The binder covers a surface of a LysR substrate-binding domain from Actinomycetota where an exposed strand edge runs between a largely hydrophobic helix face and a patch of aromatic and polar side chains. All structures and outcomes here are predictions from computer models of the complex, not measurements.

Target sequence: MPGIERLAQLVLAEEPRHVALPNDHPLSARSEIEFTALLDEPFLALPEDAGALRDYWLATDYRNGAAARIGAVVTNPEETFEALLAGLGVVLLSAGNARIYRRPGMTTIPVLGIPPSRLALLWRSDDHRDAIRDFVRAAERTVASSDLPPRRSAEGS

Starting binder, 80 residues: SDEEELLRALRRLAREYDERGSEVSAPLRIKGKDFTLIMRKEGDKFVILVFLDDDDGDFDDDNAAAILVFDPYFFSAFAR

The predicted pose of the binder on its target:
Amino acid sequence: MPGIERLAQLVLAEEPRHVALPNDHPLSARSEIEFTALLDEPFLALPEDAGALRDYWLATDYRNGAAARIGAVVTNPEETFEALLAGLGVVLLSAGNARIYRRPGMTTIPVLGIPPSRLALLWRSDDHRDAIRDFVRAAERTVASSDLPPRRSAEGS
Amino acid sequence: SDEEELLRALRRLAREYDERGSEVSAPLRIKGKDFTLIMRKEGDKFVILVFLDDDDGDFDDDNAAAILVFDPYFFSAFAR
């Protein structure tokens, strides 16, 4: 793909990140939280063999080279919820899962200063072949039909 | 349908990448045209390079007709 000025882009989906906190956490009353306010908090983390997904839900790239403090390792939503209520740490999750997982004792709040999850399609803006148009439309229809990925316990919730 | 074929290809790529841990490929047919999709990790993101099979058969990145780029959230959703 030569030069960015010659690319067409379609953002097919965006999913903002939220933080889950116990209700007695000092930040739980906020309507939004800067990620920099979370840097010193213990975090709940996926196991190390989750690789990039672990790093994504720790927001490792937005910590200026510092390691996250790990309060507990969790493998599923129920372990995550139990650890959060026990005061072992906070956890990032998708906005979609924040809407679904409403639990007594937990508050979820939008996080600023880290980008949303994105699914984007790029192609050459001067490529007018029907095959490309057909591919782009298939991608748009996949998103519009809500066939985009079902929520699973593998996310950081 | 075209969207079902695309979603099936995306899920296949993600599952195979999850098992293999390295570059994987899958075919895709949309409206009678054949594509080859090649998925790999680029830094903290995943990319799928989209090639038309009718193009010269070189899968050099410069020859991709399109690229799908996504964060690990979408990878984990596809792999399920």
């Amino acid at each position: 793909m030569p030069g960015i000025e010659r690319l067409a882009q379609l953002v097919l989906a965006e999913e903002p990140r939220h933080v889950a906190l116990p209700n007695d956490h000092p930040l739980s009353a906020r309507s939004e939280i800067e990620f920099t306010a979370l840097l010193d908090e213990p975090f709940l983390a996926l196991p190390e063999d989750a690789g990039a997904l672990r790093d994504y839900w720790l927001a490792t790239d937005y910590r200026n080279g510092a390691a996250a403090r790990i309060g507990a390792v969790v493998t599923n939503p129920e372990e995550t919820f139990e650890a959060l209520l026990a005061g072992l740490g906070v956890v990032l999750l998708s906005a979609g899962n924040a809407r679904i997982y409403r639990r007594p004792g937990m508050t979820t709040i939008p996080v600023l200063g880290i980008p949303p999850s994105r699914l984007a399609l790029l192609w050459r803006s001067d490529d007018h072949r029907d095959a490309i148009r057909d591919f782009v439309r298939a991608a748009e229809r996949t998103v519009a039909s809500s066939d985009l990925p079902p929520r699973r316990s593998a996310e950081g919730s | 349908s075209d969207e079902e074929e695309l979603l099936r290809a995306l899920r296949r790529l993600a599952r195979e990448y999850d098992e293999r841990g390295s570059e994987v490929s899958a075919p895709l047919r949309i409206k009678g045209k054949d594509f080859t999709l090649i998925m790999r990790k680029e830094g903290d993101k995943f990319v799928i390079l989209v090639f038309l099979d009718d193009d010269d058969g070189d899968f050099d990145d410069d020859n991709a007709a399109a690229i799908l780029v996504f964060d690990p959230y979408f990878f984990s959703a596809f792999a399920r």

Residues written like F135 are the target's, while binder residues go by position. The binder's fourth strand pairs with target residues R118 to L122. Its first helix and sheet cover the helix bearing F135, and its second helix lies near Y56 and W57. Each trial alters the template, the best design so far.

Trial 1 changes V to I at position 50, A to F at 66 and A to L at 77. The valine rests on F135, while the alanines only graze the target, near L121 and P149 respectively. The prediction puts this variant behind. Isoleucine keeps the F135 contact, and the new ring reaches L121, W123, I132, F135 and V136, but hydrogen bonds to T142 and R118 disappear. The ring may fill its hollow at the expense of the fit elsewhere.

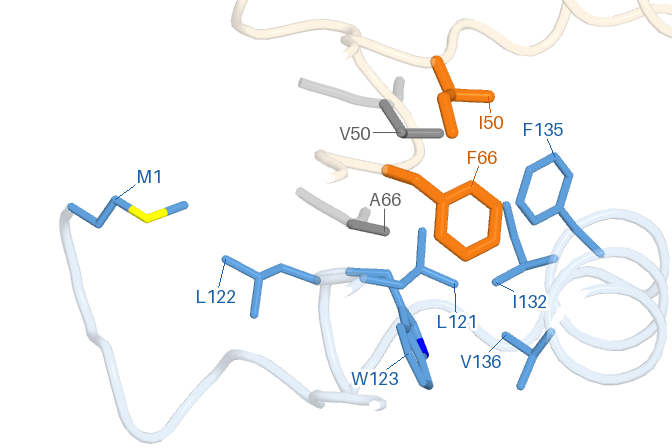
A to F at 66 and V to I at 50 near W123 and F135, with old side chains gray, new ones orange and target residues blue. Only one of the repeated predictions is pictured each time, with dashes for its possible hydrogen bonds; the text follows the consensus of the predictions, so the two can differ.

Trial 2 substitutes E to D at position 3, K to R at 33 and Y to F at 73. The glutamate lies against R141 and T142, the lysine pairs with D134, and the tyrosine touches E15, W57, S94 and S117. Binding is predicted to weaken. Both charged replacements form salt bridges, but the binder shifts and phenylalanine retains only S94, suggesting that the hydroxyl helps seat the ring.

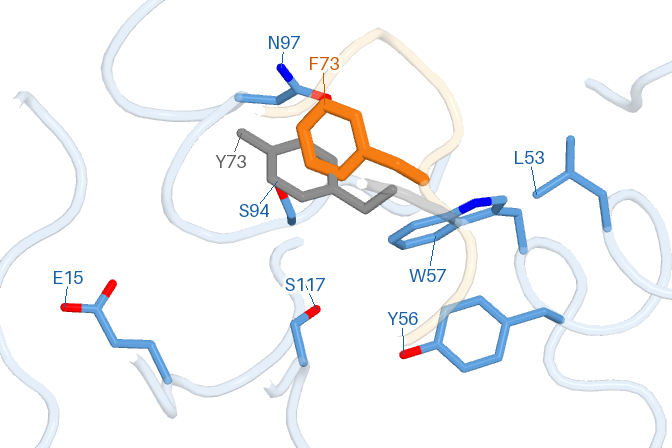
Y to F at 73, with E15, W57, S94 and S117.

Trial 3 brings D to E at position 2, L to A at 37 and S to G at 76, residues that brush A138, F135 and L53 respectively. It is predicted to bind worse. Neither shortened residue holds a contact. The small interface changes explain little, though alanine could loosen the binder's core and glycine its second helix.

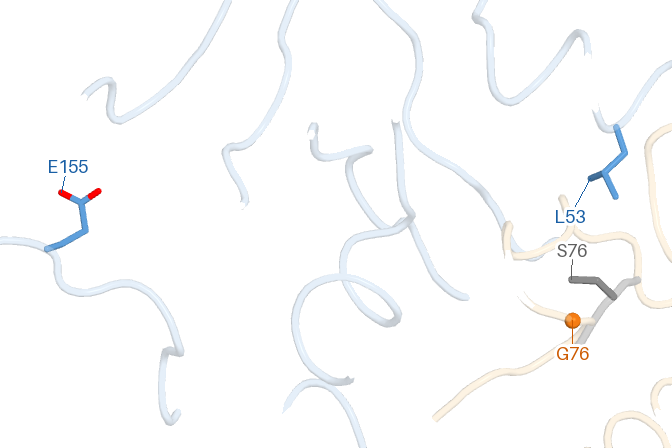
S to G at 76, with L53 and E155.

Trial 4 makes Y to I at position 73, F to Y at 78 and R to K at 80. The tyrosine sits between E15 and W57, the phenylalanine meets L119 and L148, and the arginine is free. This design is predicted to bind more weakly. Isoleucine touches Y56, L93 and S94, and the new tyrosine moves to P149. Vacating the original aromatic sites may be the cost.

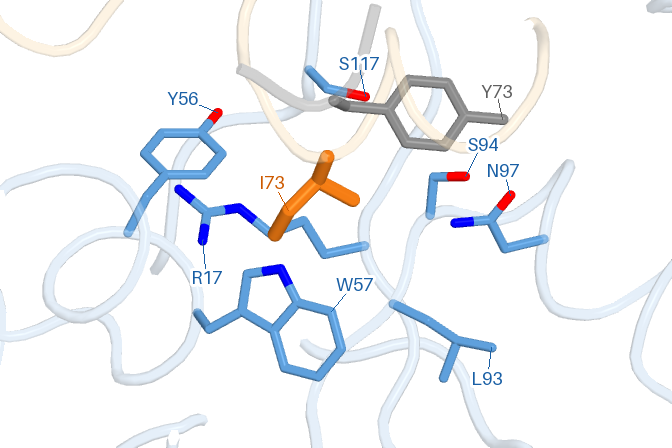
Y to I at 73, with Y56, W57, L93 and S94.

Trial 5 tries D to N at position 62, which skims M1, F to R at 78, which covers L119 and L148, and R to A at the unengaged position 80. It comes out behind in the prediction. Asparagine gains a backbone hydrogen bond with R124, but the binder moves and its tyrosine at 73 leaves E15 and W57. Arginine probably suits the two leucines poorly.

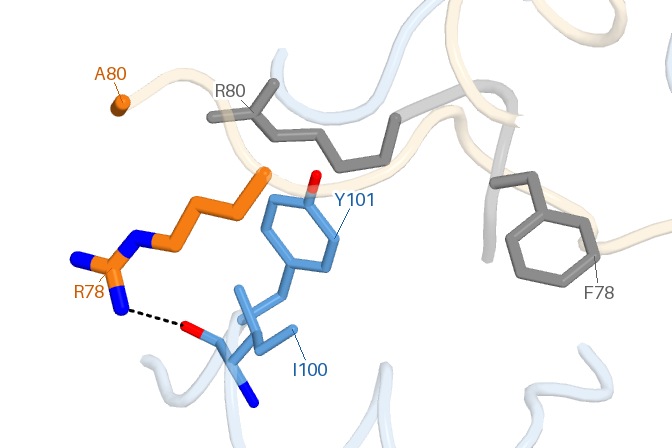
F to R at 78 and R to A at 80 near I100 and Y101, with the old binder superposed on the new pose.

Trial 6 introduces A to L at position 66, A to R at 77 and R to Q at 80. The alanines scarcely reach the hollow by L121 and the loop at P149, and the arginine has no lasting partner. Together these are predicted to strengthen binding, and all three enter the template. Leucine nestles against L121, W123, I132 and F135, glutamine meets R152, and the new arginine makes no steady contact. Filling the hollow with something smaller than phenylalanine is the likeliest benefit, though it is not tested alone.

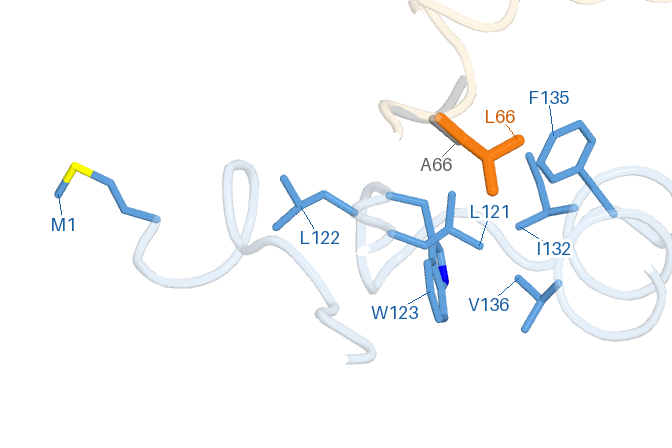
A to L at 66, with L121, W123, I132 and F135.

Trial 7 combines I to K at position 30, L to Y at 52 and P to M at 72. Isoleucine lies on D134 and F135, leucine on A131, and proline on A52, L53 and Y56. Predicted binding is far worse, and the model cannot place the binder reliably. There are no contacts to interpret, but a charge beside F135 or the loss of a helix-starting proline could be responsible.

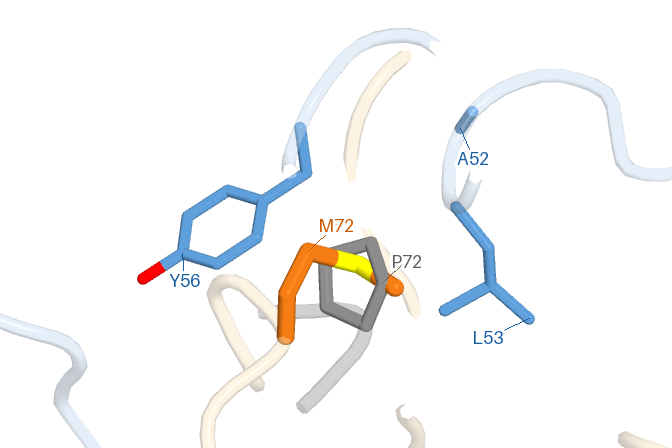
P to M at 72, with A52, L53 and Y56.

Trial 8 changes I to T at position 67, F to M at 70 and D to S at 71. The isoleucine's backbone pairs with L122, the phenylalanine rests on L119, and the aspartate touches Y56 and S117 while hydrogen bonding to R118. The design is predicted to bind more tightly and becomes the template. All those contacts survive, and the tyrosine at 73 adds a hydrogen bond to E15. Flexible methionine or uncharged serine may let the strand and following helix settle better.

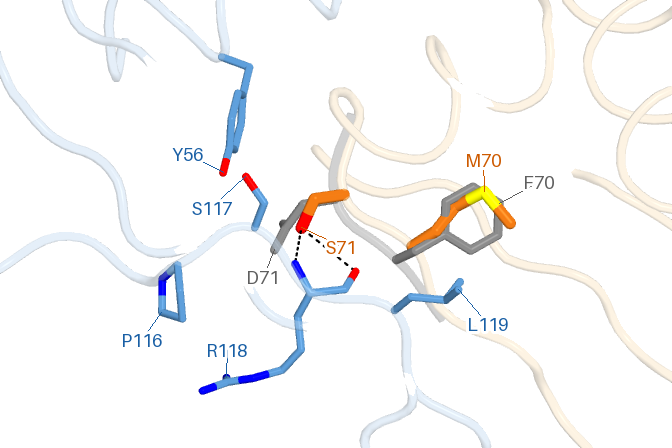
D to S at 71 and F to M at 70, with Y56, S117, R118 and L119.

Trial 9 substitutes L to K at position 52, R to K at 77 and Q to S at 80. Leucine touches A131 and glutamine grazes R151, while arginine now forms a salt bridge with E15 and contacts L148 and P149. Predicted binding is essentially unchanged, so the template stays. The lysines keep A131 and P149 respectively, but the salt bridge goes, suggesting that it adds little.

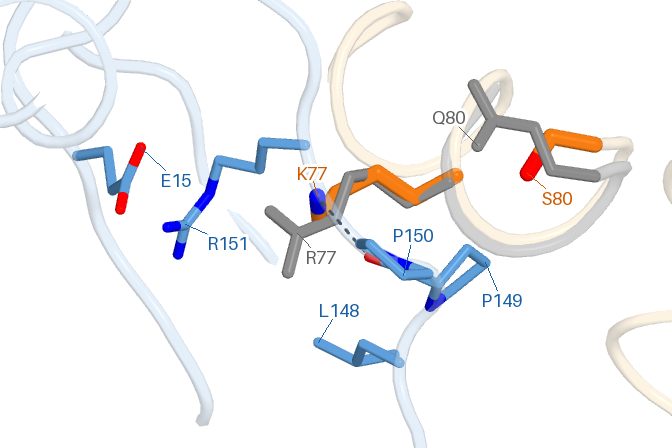
R to K at 77 and Q to S at 80, with E15, P149 and R151.

Trial 10 makes L to N at position 28, V to T at 69 and M to E at 70. Leucine covers F135, valine's backbone pairs with A120, and methionine covers L119. The variant falls far behind in the prediction. Threonine preserves the pairing, but asparagine hardly reaches F135, glutamate leaves L119 and the binder shifts. Polar groups probably cannot replace the nonpolar cover at these two sites.

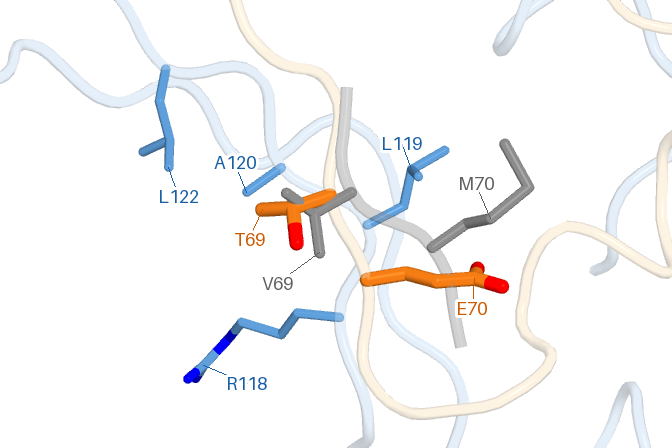
V to T at 69 and M to E at 70 near R118, L119 and A120, with the old binder superposed on the new pose.

Trial 11 tries L to E at position 6, Y to F at 73 and F to N at 78. Leucine lies across F135, A138 and A139, tyrosine hydrogen bonds to E15, and phenylalanine touches L119. These are predicted to weaken binding greatly. In a shifted pose, glutamate loses F135, the ring at 73 only skims L53 and W57, and asparagine holds nothing. Lost hydrophobic packing and the missing hydroxyl may both contribute.

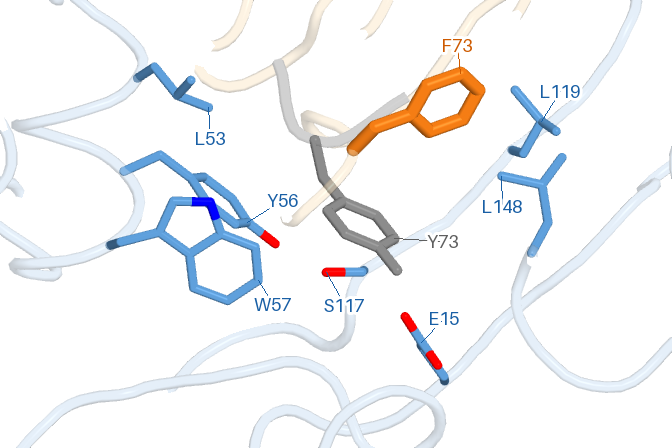
Y to F at 73, with E15, L53, Y56 and W57.

Trial 12 brings E to Q at position 3, L to M at 52 and M to Y at 70. The old residues contact R141 and T142, A131, and L119 respectively. The result is predicted to bind far more weakly. Those contacts persist, although hydrogen bonds from position 3 to T142 and from 71 to R118 vanish. Tyrosine may crowd the paired strands, but the contacts do not fully explain so large a drop.

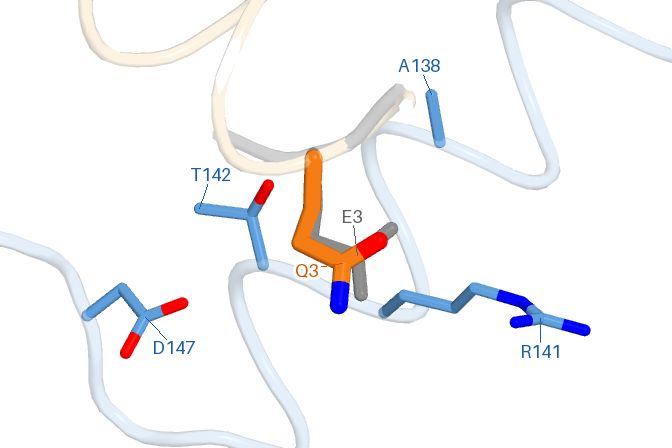
E to Q at 3 near R141 and T142, with the old binder superposed on the new pose.

Trial 13 changes D to E at position 54, R to I at 77 and Q to R at 80. Of these, only the arginine is well engaged, with E15, L148 and P149. The prediction is level with the template, which is kept. Isoleucine retains just L148 and the other two have no steady partners, again implying that the salt bridge is dispensable.

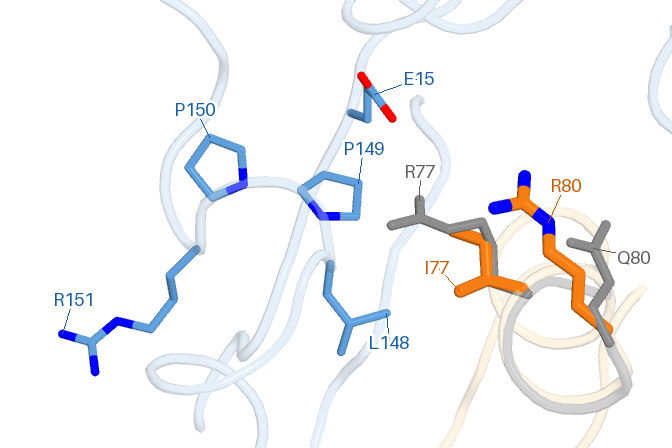
R to I at 77 and Q to R at 80, with E15, L148 and R151.

Trial 14 introduces E to D at position 3, beside R141 and T142, L to D at 52, on A131, and F to L at 78, on L119. Predicted binding holds about steady, and the template stands. The aspartates gain a hydrogen bond to S145 and a salt bridge to R129 respectively, while leucine loses L119. Either gains offset losses or these peripheral contacts matter little.

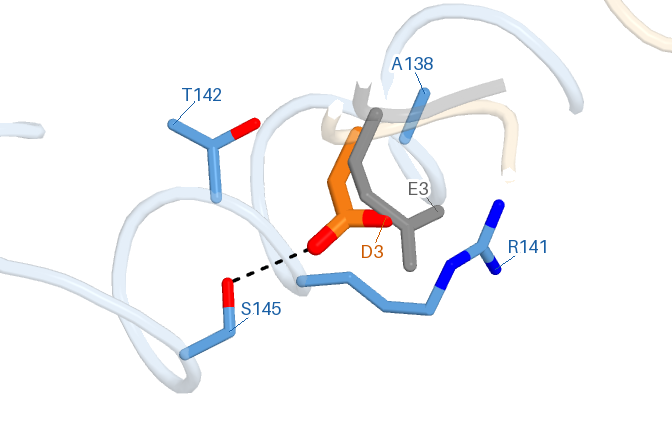
E to D at 3, with R141, T142 and S145.

Trial 15 substitutes L to F at position 6, M to L at 70 and F to L at 74. The old residues touch the F135 helix, L119, and A13 with S117 to L119 respectively. The variant is predicted to bind about as well and is not adopted. Phenylalanine still covers F135, and both leucines keep their predecessors' partners, so these sites appear to accept some hydrophobic exchanges.

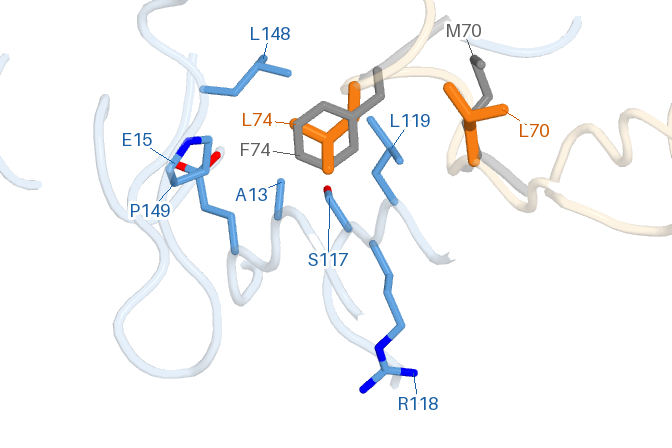
F to L at 74 and M to L at 70, with A13, S117, R118 and L119.

Trial 16 makes L to N at position 66, Y to W at 73 and F to L at 74. Leucine fills the hollow by W123, tyrosine bonds to E15, and phenylalanine lies on A13 and S117 to L119. Binding is predicted to be much worse. The binder shifts, asparagine disengages, tryptophan makes a backbone hydrogen bond with N97, and the new leucine only brushes the target. Since leucine at 74 is tolerated in trial 15, the other two substitutions are likelier causes.

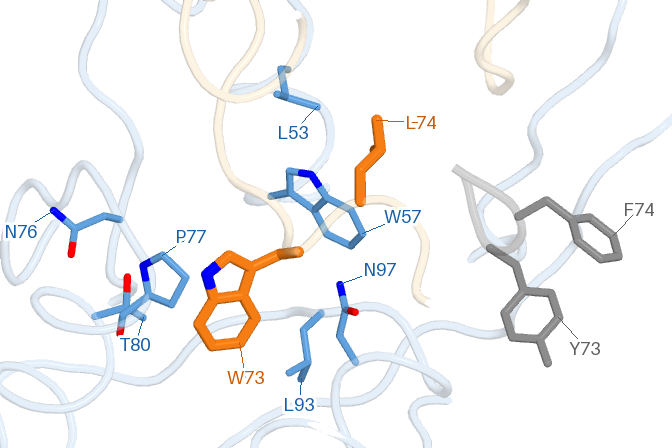
Y to W at 73 and F to L at 74 near L53, W57 and N97, with the old binder superposed on the new pose.

The best design comes from trial 8 and also carries the substitutions of trial 6. It is predicted to bind far better than the start, with a confidently modelled interface.

Final sequence: SDEEELLRALRRLAREYDERGSEVSAPLRIKGKDFTLIMRKEGDKFVILVFLDDDDGDFDDDNAALTLVMSPYFFSRFAQ

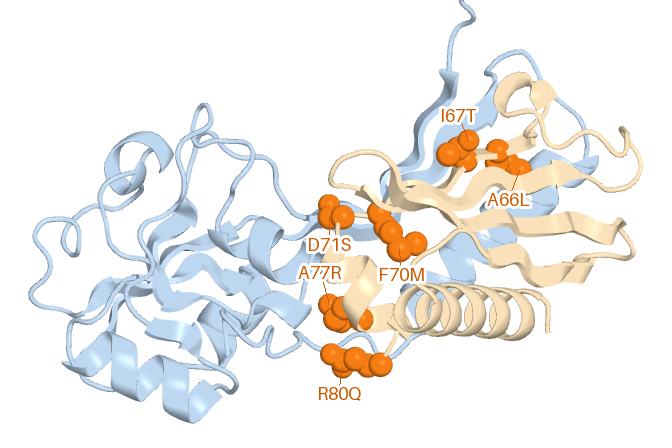
The whole final complex, with the target pale blue, the binder pale orange and side chains that differ from the start as orange spheres.

The predictions favor a binder whose backbone at positions 67, 69 and 71 pairs with L122, A120 and R118, with hydrophobic side chains alongside. That means leucine at 66 in the hollow by W123, methionine or leucine at 70 on L119, and nonpolar cover for F135 from 6, 28, 30, 35 and 50. At the second helix they favor serine at 71, proline at 72, phenylalanine or leucine at 74, and tyrosine at 73 reaching E15 and W57; every design replacing that tyrosine falls behind. Positions 52, 77 and 80 accept varied chemistry, and new salt bridges bring no clear predicted gain. Although each substitution is tested only in combination, the pattern argues against polar residues over F135 and L119, phenylalanine at 66 and tyrosine at 70.